An arginine on one strand of the target, a Clan AA aspartic protease from an unclassified Ignavibacteriota bacterium, met both the backbone and the acidic side chains of the starting design, a 64-residue minibinder. All structures and outcomes here came from computer prediction, and none was measured experimentally.

Target sequence: MQTIGRIEKVNLVDLGFLDLDSKIDSGASTSALHAQNIKKVKIDDKYYVIFRMLDKSHPSYEDNDIKLPLYKIKRVKSSNGFTQKRYSIQTRMKLGKKIYRIEFTLTDRKDMKYPILLGTKFLKKKFLIDVSNKFIISSQ

Starting binder: MKKIEIDGEEFTKEELKEEIEIYREKVFELGEENEKNGEDASPEFYAYLDRYEELLRALKKLNQ

The predicted pose of the binder on its target:
């Protein structure tokens, strides 16, 4: 098993975003991606999610909407105990030298300090977490 | 008009965006093909990916 730092830089290669900070969130099952203007649309009997990556305060923000196939609708408990409905997408993420297909729930929480939170579904059976160090894989 | 040079070739912002889209499509196609065949990413995929990422970094510099 490879050691992953508490924070790693990742690229969302299909979406064209480089060097995004991703934080380990061992308290969450499904990974999360910071996005805005998240909506579900139906085109030719298929469902898609339209969203904008990040927000204007982020240096990697682009004023362009992204459209991806809807993967799942997830029920996610917030830190205040209420259940929220969130849409998920799948995309390819480069971490170090490897590319992973990963599911992200999309969230527009203003208090989300990292573009990406990596949950246990992605982490388990692949990584050991070193909570004392950052950028172990992505510094290579 | 502002330009950025990559490997001896100059690009305006709009030319760079066009080039980025060409490489994005190729990277996407090759990545999907490798996954469909159950294969590791090919040297061809990484060559296109490296150039694609170089173009993206150049666009970020032009936007600063």
């Amino acid at each position: 098993m490879q050691t992953i730092g508490r924070i790693e830089k990742v690229n969302l290669v299909d979406l064209g975003f480089l060097d995004l900070d991703s934080k380990i969130d061992s308290g969450a099952s499904t990974s999360a991606l910071h996005a805005q203007n998240i909506k579900k649309v139906k085109i030719d009997d298929k469902y898609y999610v339209i969203f904008r990556m990040l927000d204007k305060s982020h240096p990697s923000y682009e004023d362009n909407d992204i459209k991806l196939p809807l993967y799942k609708i997830k029920r996610v408990k917030s830190s205040n105990g209420f259940t929220q409905k969130r849409y998920s997408i799948q995309t390819r993420m480069k971490l170090g030298k490897k590319i992973y297909r990963i599911e992200f729930t999309l969230t527009d929480r203003k208090d989300m300090k990292y573009p990406i939170l990596l949950g246990t579904k992605f982490l388990k059976k692949k990584f050991l977490i070193d909570v004392s160090n950052k950028f172990i894989i992505s510094s290579q | 008009m502002k330009k950025i040079e990559i490997d001896g070739e100059e690009f305006t912002k709009e030319e760079l965006k066009e080039e980025i889209e060409i490489y994005r499509e190729k990277v996407f196609e090759l990545g999907e093909e490798n996954e469909k065949n159950g294969e590791d990413a090919s040297p061809e995929f990484y060559a296109y990916l490296d150039r694609y990422e170089e173009l993206l970094r150049a666009l970020k510099k032009l936007n600063q």

That arginine, Arg92, hydrogen-bonded to the backbone of Phe28 and Gly31 in the binder's first helix. Together with target Arg101, it also formed salt bridges with binder Glu32 and Glu35. The second helix lay across target Asn11, Val13, Gly16, Leu18, Asp19, Lys94 and Ile99. Each variant was made from, and compared with, the best design so far, called the template. Replacements always refer to binder positions.

## Variant 1: E53A

Glu53, in the second helix, hydrogen-bonded to target Asn11, leaned on Leu18 and formed a salt bridge with Lys94. E53A was a poorer predicted binder. It could not be placed reliably on the target, probably because a methyl group supplies neither glutamate's charge nor its reach.

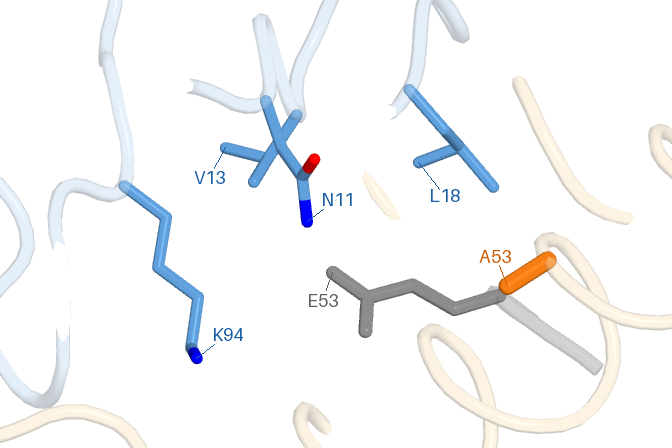
E53A near target Asn11, Val13, Leu18 and Lys94, with the old side chain gray, the new one orange and target residues blue. Here and below, any dashes link polar atoms that lie close in one sampled model; a bond that most other predictions lack is treated as absent in the text.

## Variant 2: F28M/E53K

Phe28 rested against target Asp14 and bonded through its backbone to Arg92, while Glu53 bridged to Lys94. The calculation disfavored the pair and gave no trustworthy arrangement of the complex. A lysine facing target Lys94 may have been repelled, but the effects of the two replacements could not be separated.

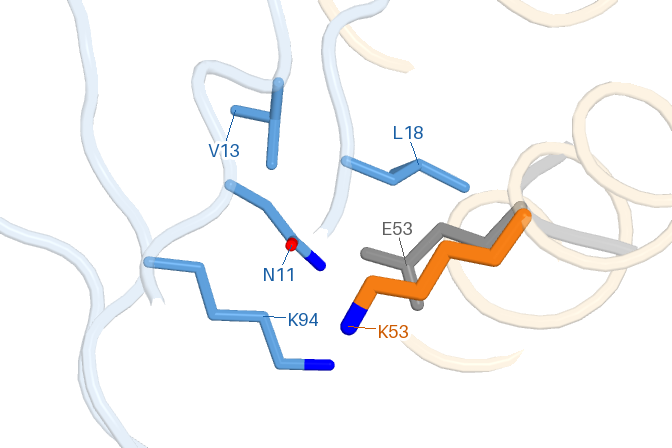
E53K, overlaid on the template's pose, with target Asn11, Val13, Leu18 and Lys94.

## Variant 3: Y52F

Tyr52, in the second helix, covered target Gly16 and hydrogen-bonded to the backbone of Val13 and Gly16. Removing its hydroxyl gave a predicted gain, and Y52F became the template.

Phe52 still lay on Gly16. Elsewhere, binder Arg24 gained a hydrogen bond to the backbone of target Leu15, and Glu35 settled against Arg92. The ring apparently mattered more than the hydroxyl, whose bonds may not have repaid the cost of shedding water.

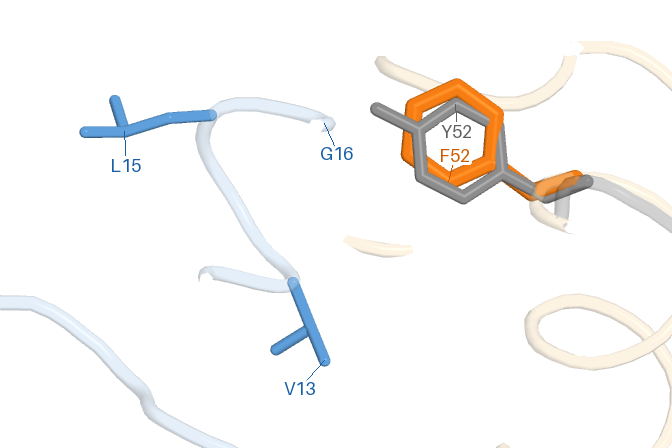
Y52F beside target Val13, Leu15 and Gly16.

## Variant 4: N34K

Asn34, in the first helix, had no consistent contact with the target. N34K was a much poorer predicted binder, with no dependable placement. The contacts did not explain this, although added positive charge next to binder Glu35 might have weakened the attraction to the target's arginines.

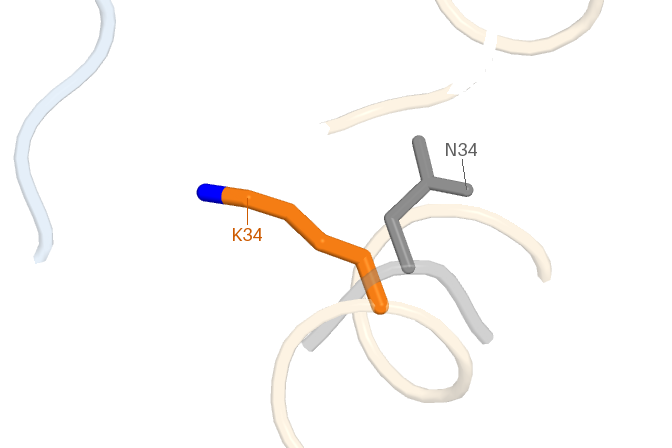
N34K, with no target residue near enough to be drawn.

## Variant 5: R24Q/F52W

Arg24, in the first helix, hydrogen-bonded to the backbone of target Leu15, and Phe52 covered Gly16. Together the replacements brought a large predicted loss, and the binder's position became uncertain. Tryptophan may have been too bulky for this loop, or glutamine too short to reach it; neither was tested alone.

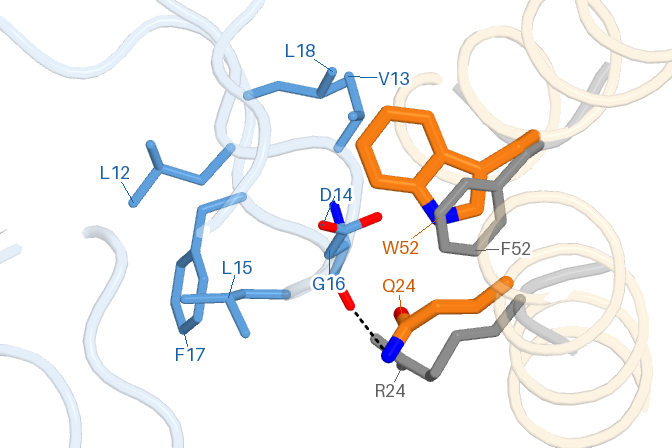
R24Q/F52W along the target stretch from Leu12 to Leu18.

## Variant 6: E35R

Glu35 lay against target Arg92 and Arg101 and formed salt bridges with both. Reversing its charge was expected to hurt badly. No reliable complex emerged, most likely because the new arginine faced a patch that was already positive.

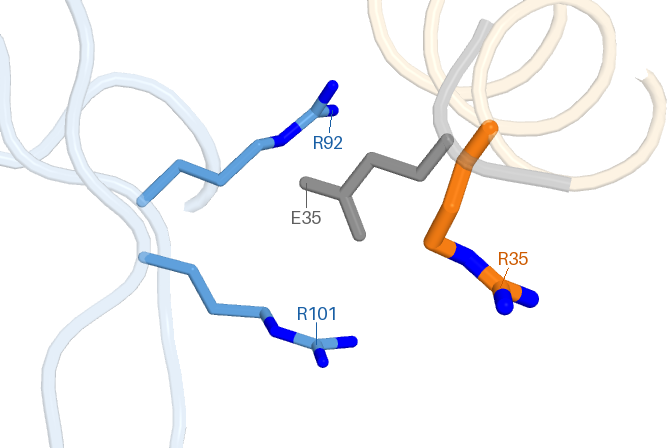
E35R opposite target Arg92 and Arg101.

## Variant 7: Y46M

In the template, Tyr46 of the second helix hydrogen-bonded to the backbone of target Lys97 and rested on Ile99. Y46M was a better predicted binder and was carried forward.

Met46 only grazed Ile99, so the contacts offered no clear reason. A flexible nonpolar chain may simply have been easier to accommodate than a rigid ring.

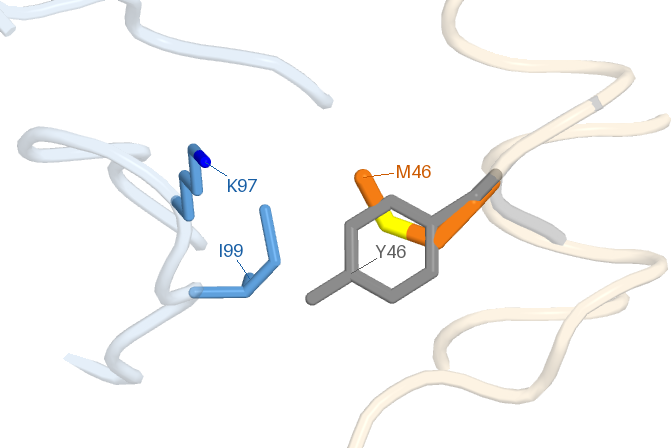
Y46M near target Lys97 and Ile99.

## Variant 8: R24K

Arg24 now hydrogen-bonded to target Ser60 as well as to the Leu15 backbone. Lysine in its place was expected to hurt. Lys24 lay against Leu15 without either bond, which suggested that charge alone did not substitute for arginine's longer reach and broad hydrogen-bonding head in this template.

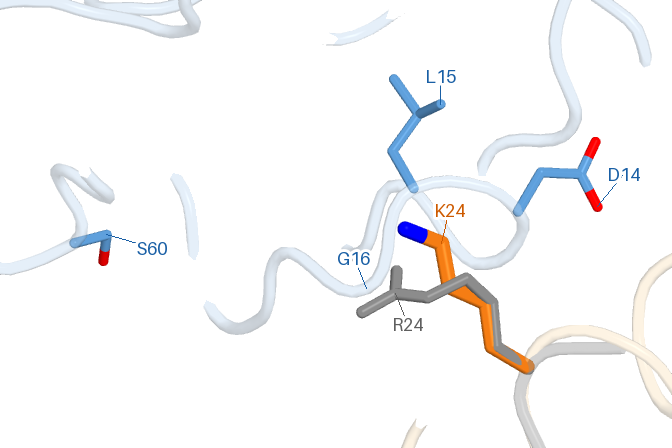
R24K with target Asp14, Leu15, Gly16 and Ser60.

## Variant 9: G31W

Gly31 accepted a backbone hydrogen bond from target Arg92. The calculation strongly disfavored G31W.

Trp31 touched target Arg92, Ile99 and Arg101 and bonded to the Ile99 backbone, but the binder moved. Its Arg24 traded the backbone of target Leu15 for that of Val13 and Asp14, and Phe28 reached Val13 while losing its bond to Arg92. Glu35 also stopped resting on Arg92. The bulky ring probably wedged the helix out of a better position, despite making new contacts.

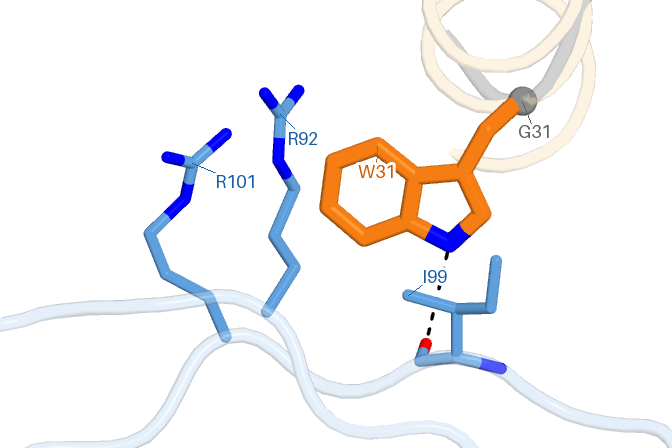
G31W with target Arg92, Ile99 and Arg101, the old binder overlaid on the variant's pose.

## Variant 10: E53A

Alanine was tried again in the template carrying Y46M/Y52F, where Glu53 still met target Asn11, Leu18 and Lys94. This time the predicted loss was large. The binder again lacked a credible placement, suggesting that the accepted replacements had not made the glutamate dispensable.

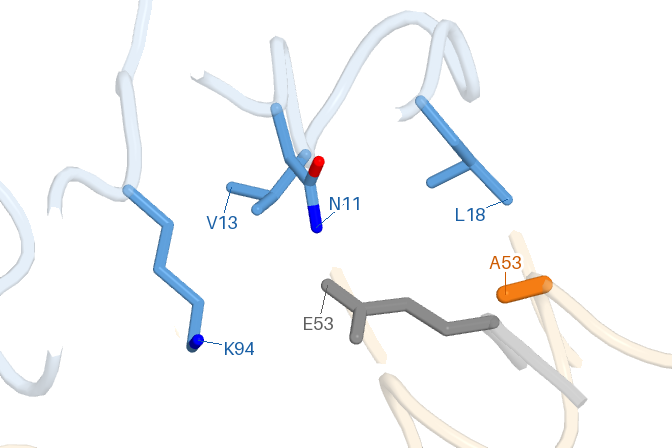
E53A with target Asn11, Val13, Leu18 and Lys94.

## Variant 11: E53D

Aspartate shortened by a carbon the side chain that linked target Asn11 and Lys94. E53D was a far poorer predicted binder. Asp53 still touched Leu18 but made neither the hydrogen bond nor the salt bridge. The negative charge apparently had to be delivered at glutamate's length.

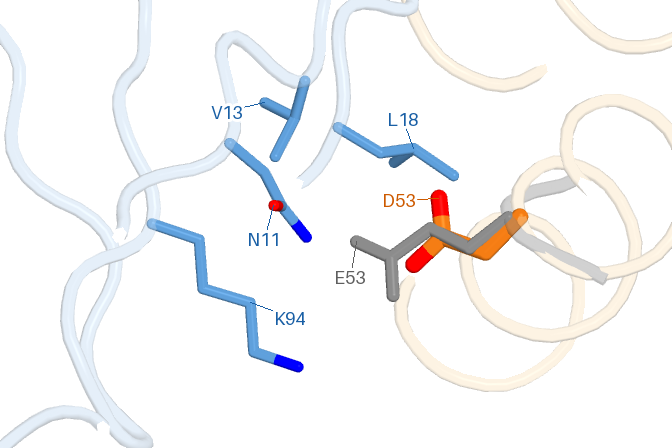
E53D facing target Asn11, Val13, Leu18 and Lys94.

## Variant 12: E53W/K60T

Glu53 contacted target Asn11, Leu18 and Lys94, while binder Lys60, near the end of the second helix, brushed target Ser57 and Pro59. The combination was expected to hurt considerably.

Trp53 lay against the glutamate's former partners without its polar bonds, Thr60 rested on Pro59, and binder Gly31 lost its bond to Arg92. Losing the carboxylate was a plausible cause, though this variant did not isolate it.

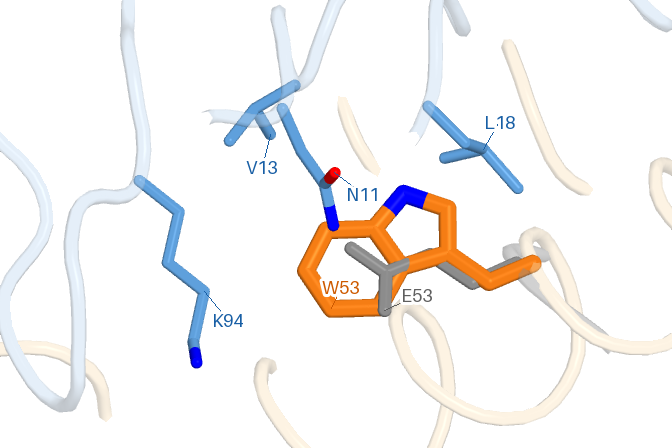
E53W among target Asn11, Val13, Leu18 and Lys94.

## Variant 13: E35D

Glu35, which lay against and paired with target Arg92 and Arg101, was shortened to aspartate. Predicted binding was essentially unchanged, and the template stayed. Asp35 gave up the close packing but kept the salt bridges. Charge seemed to matter more than length here, perhaps because long arginine side chains can adjust to their partner.

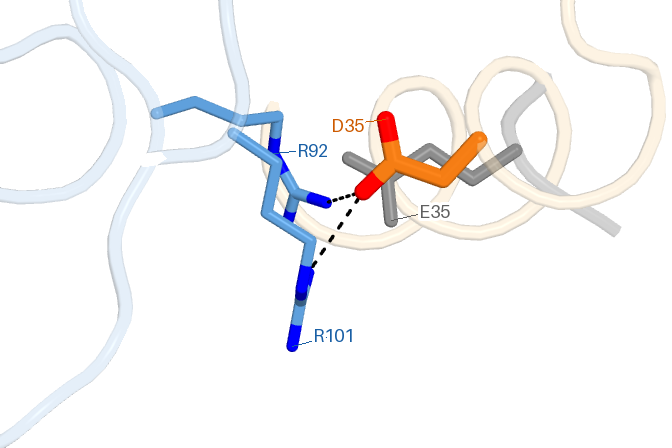
E35D beside target Arg92 and Arg101.

## Variant 14: E53W

Tryptophan alone replaced the glutamate that engaged target Asn11, Leu18 and Lys94. A large predicted loss followed.

The binder sat differently, with Trp53 on target Gly16 and Leu18. Binder Leu56 lost Leu18, and Arg57 lost its salt bridge with Asp19. E53W was thus unfavorable even without K60T, presumably because nonpolar bulk could not replace the polar bonds that positioned the helix.

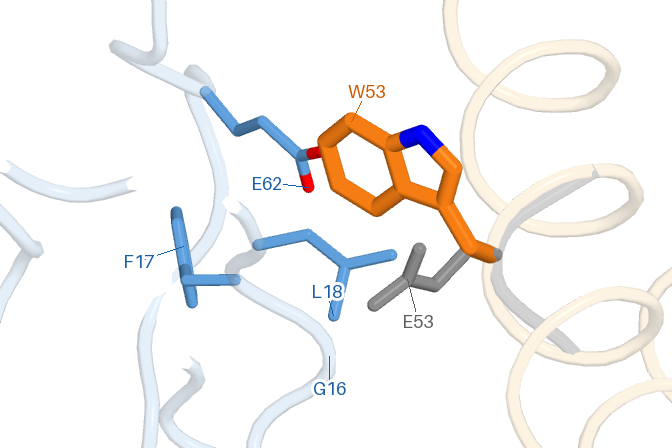
E53W with target Gly16, Phe17, Leu18 and Glu62, the old binder overlaid on the variant's pose.

## Variant 15: K17R

Lys17, in the first helix, formed a salt bridge with target Asp63 in the template. K17R made little difference to predicted binding and was not kept. Arg17 had no lasting target contact, so that peripheral bridge probably contributed little.

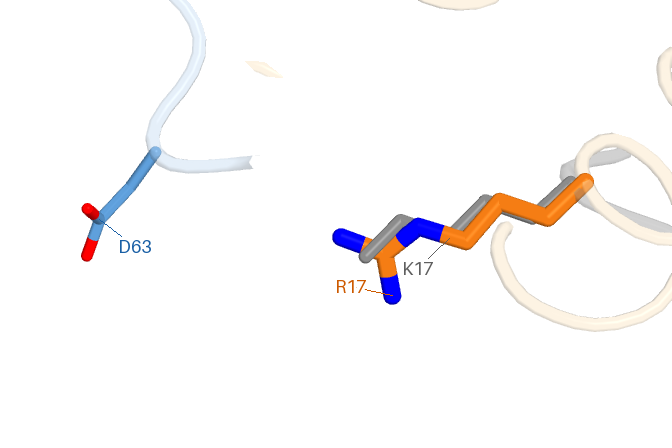
K17R near target Asp63.

## Variant 16: R57V

Binder Arg57, in the second helix, lay along target Leu18 and paired with Asp19. Valine was disfavored by the calculation. It scarcely reached Leu18 and could not form the salt bridge, so arginine likely served through both its long carbon chain and its charged tip.

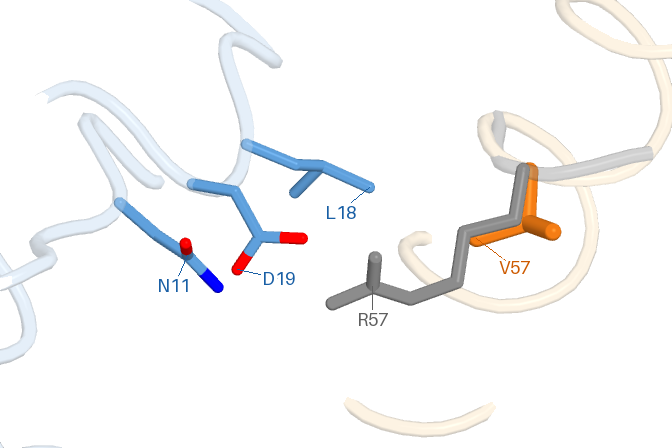
R57V with target Asn11, Leu18 and Asp19.

## Variant 17: F45Y

Phe45, in the second helix, rested on target Ile99. Adding a hydroxyl was expected to help, and F45Y entered the template. Tyr45 kept the Ile99 contact and gained no evident hydrogen bond, leaving the improvement unexplained by the contacts.

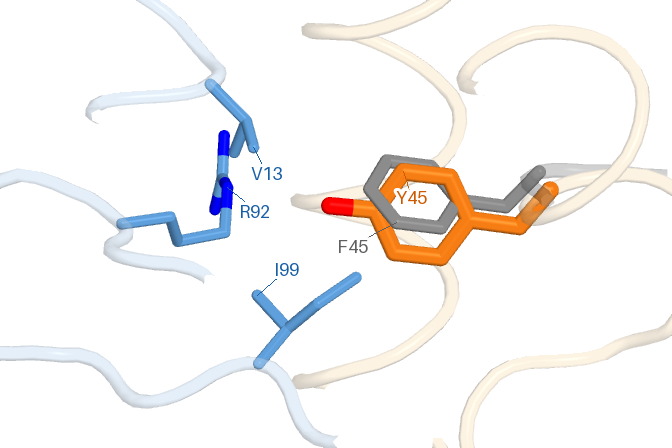
F45Y with target Val13, Arg92 and Ile99.

## Variant 18: R24K/L49V

Arg24 hydrogen-bonded to the backbone of target Leu15, and Leu49, in the second helix, touched Val13 and Ile99. The calculation favored the pair, which became the template.

Lys24 only skimmed target Asp14 and Leu15, and Val49 kept Ile99 but left Val13. Binder Met46 now sat against Ile99, and Asp50 gained a salt bridge with Lys94. The smaller valine may have let the helix settle closer there. R24K alone had been a predicted loss in an earlier template, but L49V was never tested alone, so the credit remained uncertain.

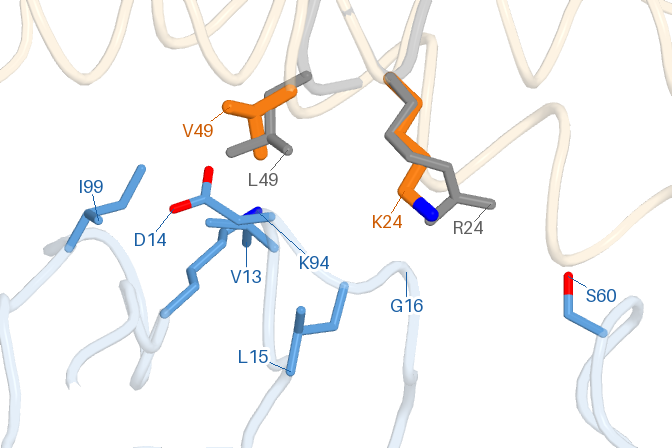
R24K/L49V with target Val13, Asp14, Leu15, Gly16, Ser60, Lys94 and Ile99.

## Variant 19: E53K

Glu53 still contacted target Asn11 and Leu18, and now shared Lys94 with binder Asp50. Lysine, tried here on its own, gave a much poorer predicted binder. No convincing complex was obtained, consistent with lost polar bonds and repulsion from Lys94.

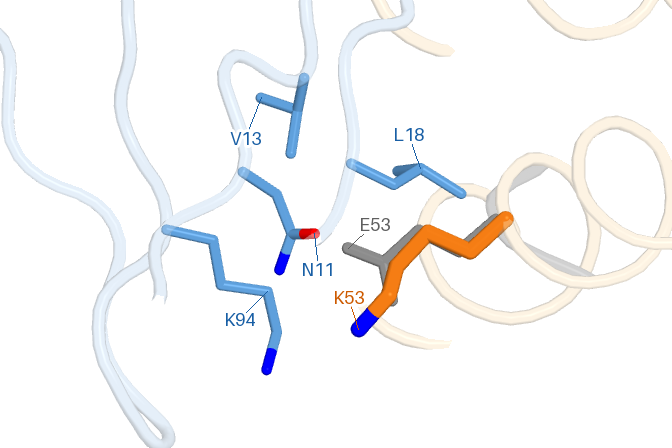
E53K opposite target Asn11, Val13, Leu18 and Lys94.

## The resulting design

The best design was variant 18, carrying R24K/F45Y/Y46M/L49V/Y52F. It was a far better predicted binder than the start, and its interface was modelled with confidence.

Final binder: MKKIEIDGEEFTKEELKEEIEIYKEKVFELGEENEKNGEDASPEYMAYVDRFEELLRALKKLNQ

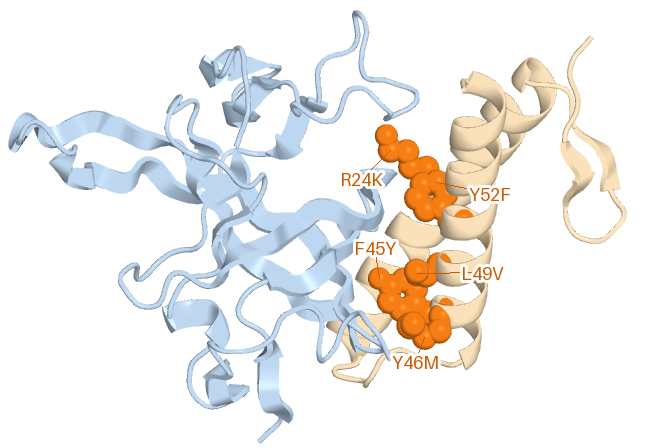
The final complex, with the target pale blue, the binder pale orange and side chains that differ from the start as orange spheres.

## What the target wanted

The predictions favored acidic side chains facing the target's basic residues. Glutamate at binder position 53 reached Asn11 and Lys94 while lying on Leu18, and alanine, aspartate, lysine and tryptophan were all disfavored. Position 35 accepted glutamate or aspartate opposite Arg92 and Arg101, alongside binder Glu32. Glycine at 31 appeared to leave room for Arg92 to reach the backbone, and the long, basic Arg57 suited target Leu18 and Asp19.

Between these polar sites, the favored design placed Tyr45, Met46 and Val49 around target Ile99, Phe52 over Gly16, and Leu56 against Gly16, Leu18 and Pro59. Hydrogen bonds from tyrosines at 46 and 52 were dispensable, and the preference at 24 remained unsettled. The calculations argued against lysine at 34 or 53, arginine at 35, tryptophan at 31 or 53, and valine at 57.